The binder, a nanobody, covered a strand and the neighbouring helical surface of a DUF3467 domain-containing protein from Weissella minor. The strand offered backbone hydrogen bonds, and the helices a largely hydrophobic face. Nothing was measured experimentally; all structures and binding effects were computational predictions.

Target: MGMKIEKTTQFSADLKIDEESTSFVTFSGTVDADGKPNVNFYISDMAIYMAHTNEFMSAFTKFQSEVFDYSNEMLKKETPSKEA

Starting nanobody: QVQLVESGGGLVQPGGSLRLSCAASGFTVSTAFVAWFRQAPGKEREGVSWLFGPNGGTTYVDSVKDRFTISRHNANNTVYLQMNMLKPEDTAIYYCAAPEPKQGGISQGAYAYWGQGTQVTVSS

Folding the sequences together gives this model.
Amino acid sequence: MGMKIEKTTQFSADLKIDEESTSFVTFSGTVDADGKPNVNFYISDMAIYMAHTNEFMSAFTKFQSEVFDYSNEMLKKETPSKEA
Amino acid sequence: QVQLVESGGGLVQPGGSLRLSCAASGFTVSTAFVAWFRQAPGKEREGVSWLFGPNGGTTYVDSVKDRFTISRHNANNTVYLQMNMLKPEDTAIYYCAAPEPKQGGISQGAYAYWGQGTQVTVSS
């Protein structure tokens, strides 16, 4: 008989034109108990997105890096040998 | 109805090149988020290359960076994966995939529509 407690780390971010605007993209990321990263996004305003695709790519790259960096640090603790 | 059909796979020697095609119907590739995934025997399906909408950029898994290029051709509604300097470890079934509208991501779980796959084999 046993119980395994598993933890999942969640990341979120909103992309806005400015602080007073509603977001036009929402980012969601997770790192599960095995260190597997996942990054998703949802576009809530397509017209604003189409006018700001360069800003979207910068934001996506930054968000993905945060999630994947966390995942890589977690996997180093689980696999101390060299890992690509 | 969204459909994706891959083609262009085959057997190639190390150092060779292939161009994969993903013919799309039911949506327009000029504004879409499309990705290539691959699955080698005994391995999990992994993302290879991503195309993020009309003025969005491209991204690649590190192992194929500078060797593979994702692109689109709007007139025939097709996404391509140009694969150069092929290595035996690139041997896999290659899938193109698309998400539900207004969505996307890095992992296969972000993608709702998949082609049947095309086999790429890199061997002497």

Numbering runs sequentially along each chain, not by an antibody scheme. Swaps always name binder residues, and the starting nanobody was the first working design.

## Candidate 1

P54S altered a CDR2 proline resting on target M50. In CDR3, G104P replaced a glycine hydrogen-bonded to target F41's backbone, and G105I one that grazed the strand. Against the working design, predicted binding was far weaker. No reliable pose emerged. Proline lacks a backbone NH and may have disrupted strand pairing, though no swap was isolated.

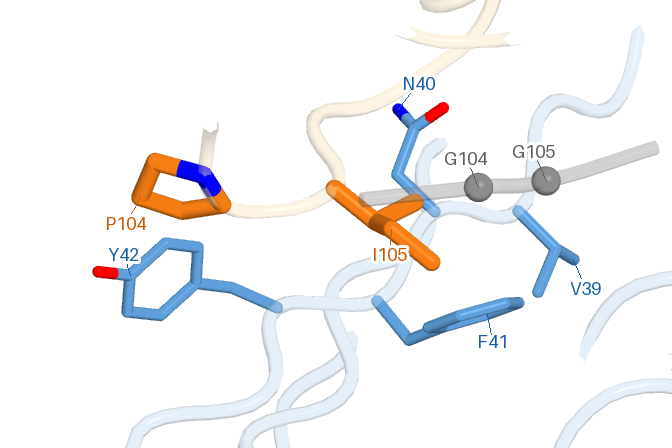
G104P and G105I overlaid on the earlier pose near target V39–Y42, with old side chains gray, new ones orange and target residues blue. The close-ups each come from a single predicted structure, whose polar contacts are dashed; some don't hold up in repeat predictions, and the text doesn't count them.

## Candidate 2

P54A came with K102W, at a lysine contacting target Y42 and I43, and I106Y, at an isoleucine against target F60, Q64 and F68. This sequence was predicted to bind more loosely. W102 reached target M46, but Y106 lost F68 and A54 only brushed M50, so the losses perhaps outweighed the gain.

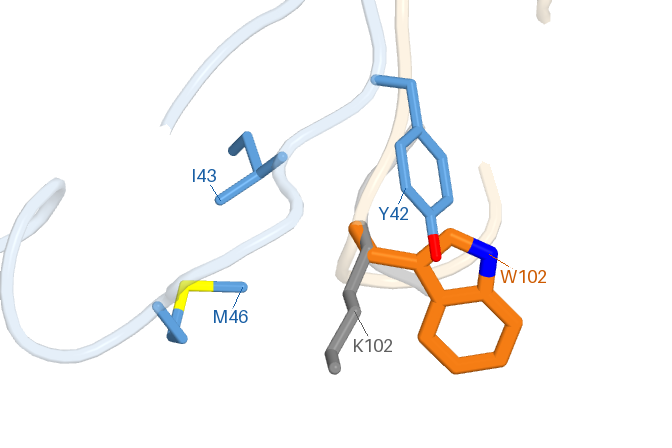
K102W beside target Y42, I43 and M46.

## Candidate 3

I106W alone enlarged the side chain facing target F60, Q64 and F68. Following the swap, modelled binding was essentially unchanged, and isoleucine stayed. Tryptophan lost F60 but kept the other two and the backbone bond to target V39, suggesting room for a large ring.

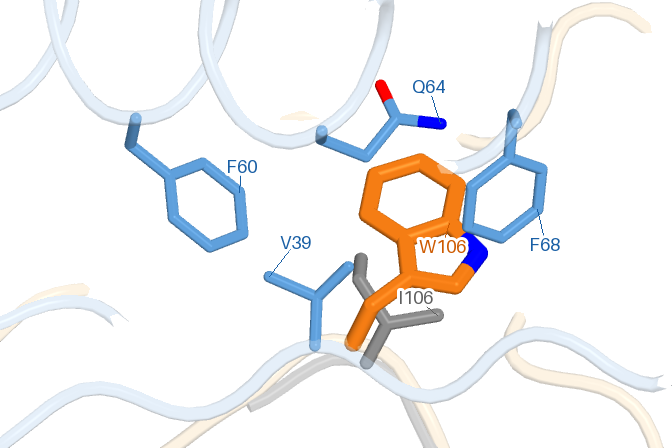
I106W with target V39, F60, Q64 and F68.

## Candidate 4

Consider K102W and I106Y again, now with A110V, at an alanine just reaching target N40. Predicted affinity was raised, and this became the working design. Y106 packed against target V39, Q64 and F68, hydrogen-bonding to Q64 and, through backbone, N40. V110 rested on N40, and binder N55 gained a hydrogen bond to target N54. The contrast with candidate 2 pointed to adding valine, retaining P54, or both.

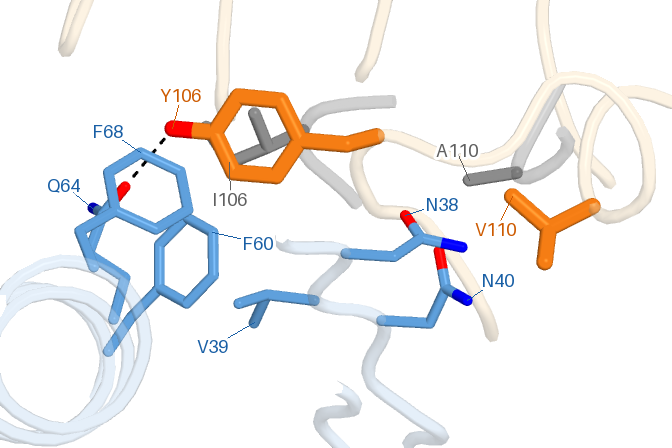
I106Y and A110V with target N38–N40, F60, Q64 and F68.

## Candidate 5

W102L replaced the ring on target Y42 and I43, Y106M the tyrosine bonded to target Q64, and S107Q a serine bonded to target N38 and N40. Versus the working design, computed binding was much weaker. L102 kept its predecessor's contacts, but M106 lost the hydrogen bonds to V39, N40 and Q64, and Q107 bonded to V39 instead. The loop's hold on the strand probably suffered.

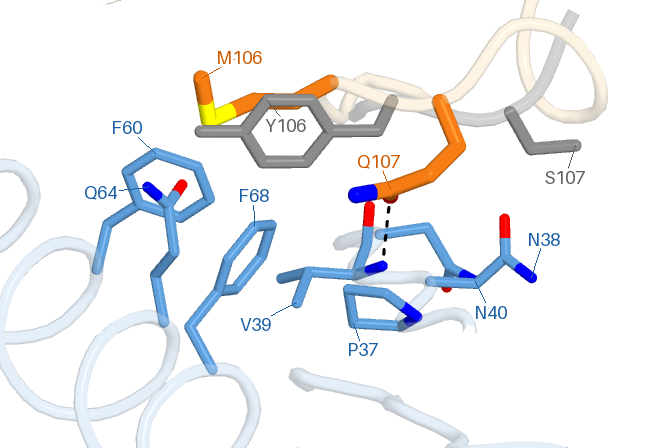
Y106M and S107Q with target P37–N40, F60, Q64 and F68.

## Candidate 6

P99S changed a CDR3 proline with no lasting target contact. The sequence containing it was predicted to bind more tightly and was carried forward. Serine also stayed off the target, but binder S107 gained a hydrogen bond to target N38. Removing proline's constraint may have helped the loop settle.

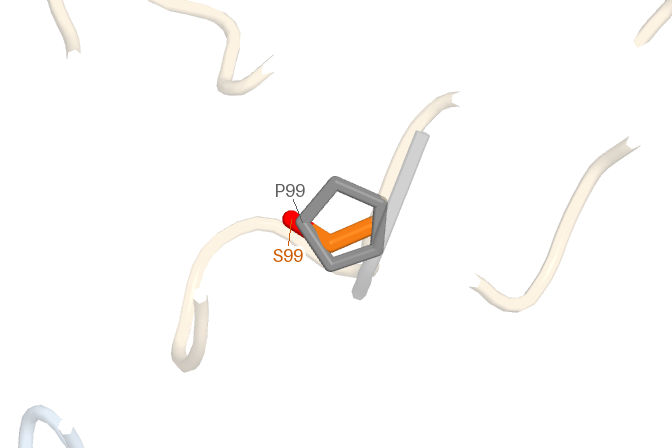
P99S, with no target residue close enough to draw.

## Candidate 7

V34I lengthened a CDR1 side chain that did not engage the target. Afterwards, the complex showed about the same predicted binding, so valine remained. Isoleucine made no steady contact either, which likely explained the indifference.

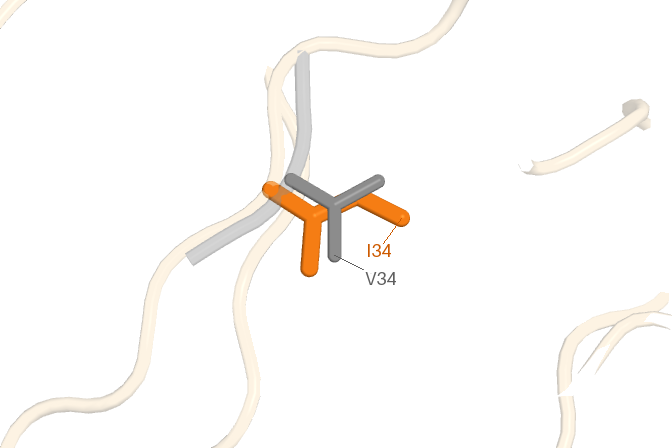
V34I, with no target residue nearby to draw.

## Candidate 8

Take P54A, E100D and P101G together. P54 now lay against target T53, E100 had no steady contact, and P101 skimmed target I43 and M46. Expected affinity rose, and the working design took all three. The new residues made little contact, but binder W102 traded target Y42 for packing on I43 and M46, and binder F33 gained target Y49. A more flexible loop may have seated the tryptophan better.

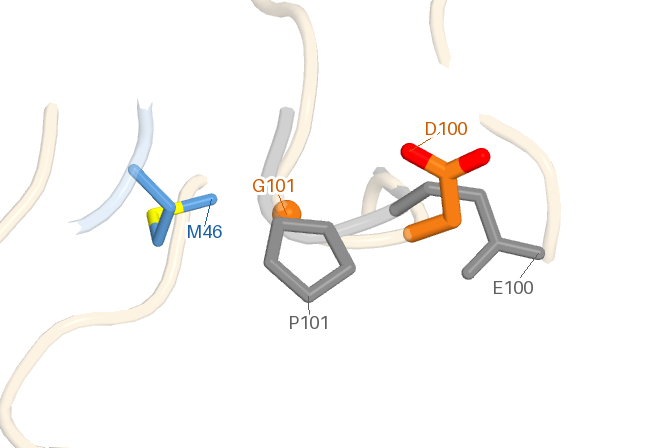
P101G and E100D near target M46.

## Candidate 9

N55S shortened an asparagine hydrogen-bonded to target T53 and N54, W102L replaced the ring on target I43 and M46, and Y106F removed the hydroxyl near target Q64. Compared with the working design, predicted binding was weaker. The hydrogen bonds to T53, N54 and Q64 vanished, as did the packing at 102. F106's added contact with target F60 apparently could not compensate.

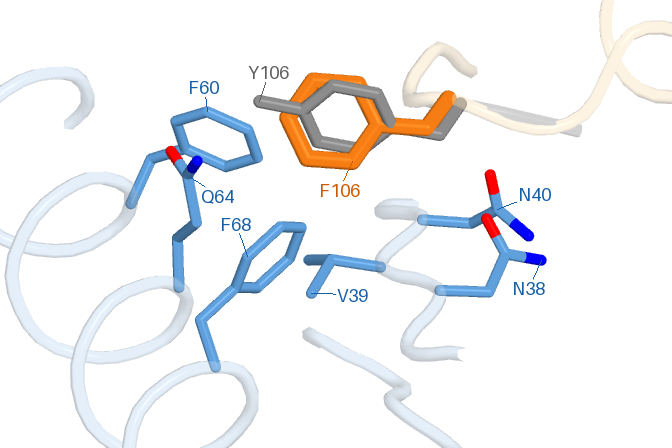
Y106F with target N38–N40, F60, Q64 and F68.

## Candidate 10

S99A changed a noncontacting serine, G101P a glycine grazing target I43 and M46, and V110A the valine on target N40. The resulting sequence bound far more loosely in the prediction. A110 scarcely reached N40, and the unedited binder Y106 shifted from target V39 and F68 to F60. The swaps seemed to displace the loop, though their shares were unresolved.

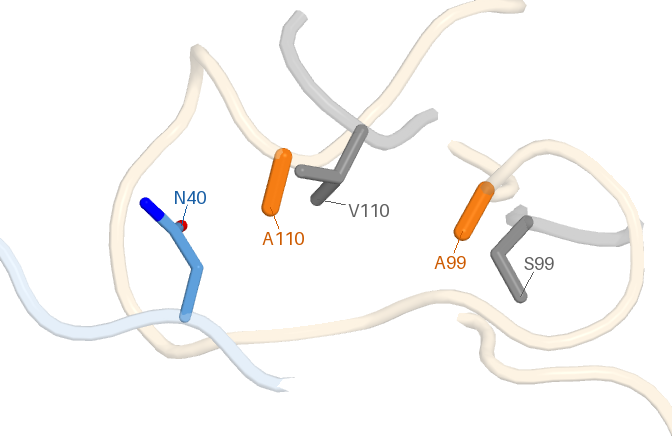
V110A and S99A, with target N40.

## Candidate 11

G104M alone added a side chain where glycine paired with target F41's backbone. Following it, predicted binding was severely impaired. No dependable pose was found, suggesting that the loop ran too close to the strand here to accommodate methionine.

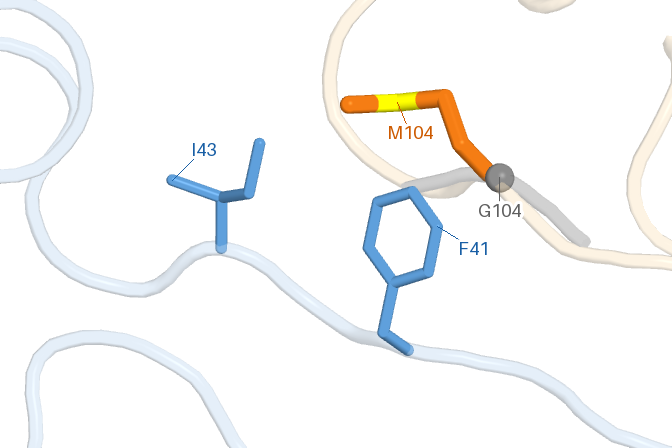
G104M near target F41 and I43.

## Candidate 12

Consider V110H, at the valine resting on target N40. Computed affinity was lowered. Histidine hydrogen-bonded to N40 and reached target Y42, but binder Y106 and S107 lost their backbone bonds to N40, and S107 its bond to target N38. A new contact had apparently come at its neighbours' expense.

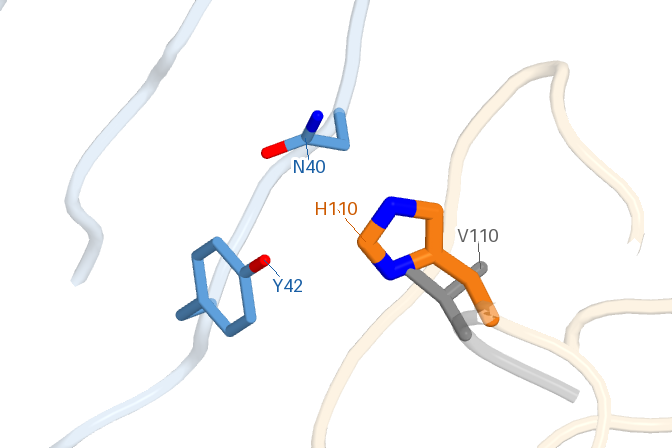
V110H with target N40 and Y42.

## Candidate 13

Y106N shrank the residue packed against target V39, Q64 and F68. Against the working design, modelled binding was weaker. Asparagine kept the backbone bonds and touched target N38, but no longer reached the helix. Strand contacts seemed a poor substitute for hydrophobic bulk.

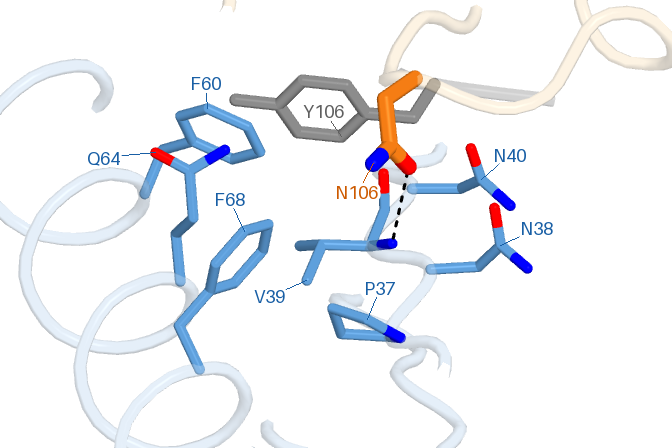
Y106N with target P37–N40, F60, Q64 and F68.

## Candidate 14

W102K and Y106I restored starting residues in place of rings contacting target I43 and M46, and V39, Q64 and F68, respectively. Q103E charged a residue lying on target Y42. This sequence was predicted to bind much more loosely. E103 kept Y42, but K102 held only its backbone bond, I106 lost Q64, and binder S107 lost hydrogen bonds to target N38 and N40. These losses probably added up.

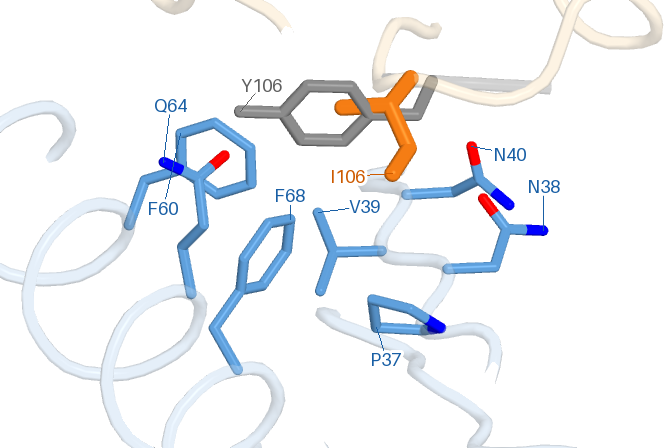
Y106I with target P37–N40, F60, Q64 and F68.

## Candidate 15

F33H replaced a CDR1 ring against target F41, I43 and Y49. N55Q lengthened the partner of target T53 and N54, and G105M enlarged a glycine beside the strand. After these swaps, predicted binding was greatly impaired, with no trustworthy pose. Polarity on a hydrophobic patch or crowding at the strand could have been responsible.

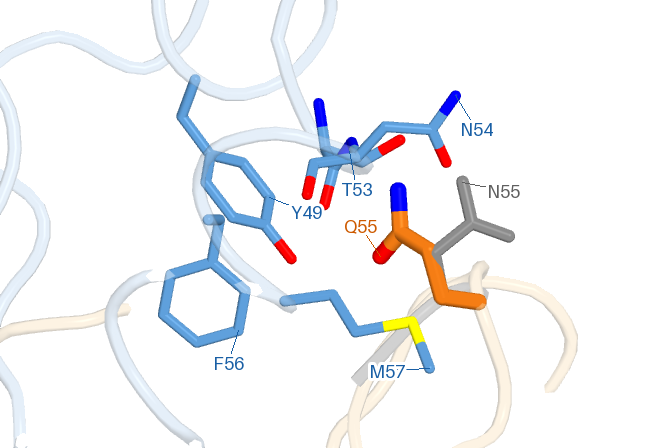
N55Q overlaid on the earlier pose, with target Y49, T53, N54, F56 and M57.

## Candidate 16

Take G104L, Y106M and S107L, at residues hydrogen-bonded to target F41, V39 and N38 respectively, among other contacts. Expected affinity fell sharply, and the complex could not be modelled confidently. As in candidate 11, bulk at 104 may have been enough.

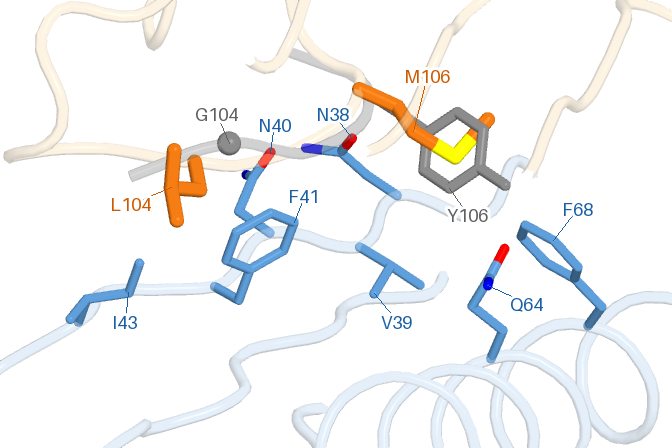
Y106M and G104L overlaid on the earlier pose, with target N38–F41, I43, Q64 and F68.

## What the predictions favored

Candidate 8 was best overall, carrying P54A, P99S, E100D, P101G, K102W, I106Y and A110V. It had a confidently modelled interface and far stronger predicted binding than the start.

Final nanobody: QVQLVESGGGLVQPGGSLRLSCAASGFTVSTAFVAWFRQAPGKEREGVSWLFGANGGTTYVDSVKDRFTISRHNANNTVYLQMNMLKPEDTAIYYCAASDGWQGGYSQGVYAYWGQGTQVTVSS

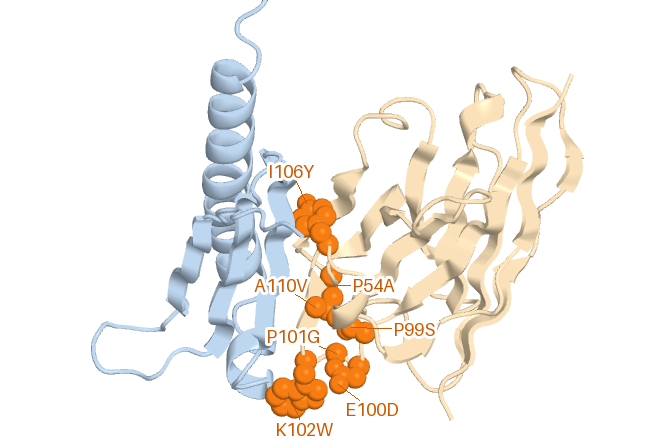
The final complex, with the target pale blue, the binder pale orange and changed side chains as orange spheres.

The predictions favored a CDR3 whose backbone at 102, 104 and 106 paired with target I43, F41 and V39. They preferred glycine at 104, a large side chain at 106, ideally tyrosine reaching target Q64 and F68, and compact valine at 110 against target N40. Serine beat proline at 99.

Less certain, because never isolated, were tryptophan at 102, glycines at 101 and 105, and the hydrogen-bonding N55 and S107. Binder F33 and F52 supplied aromatic packing around target F41, though F52 was never varied. The predictions argued against bulk at 104, a small polar residue at 106, and new contacts that disturbed the existing hydrogen bonds along the strand.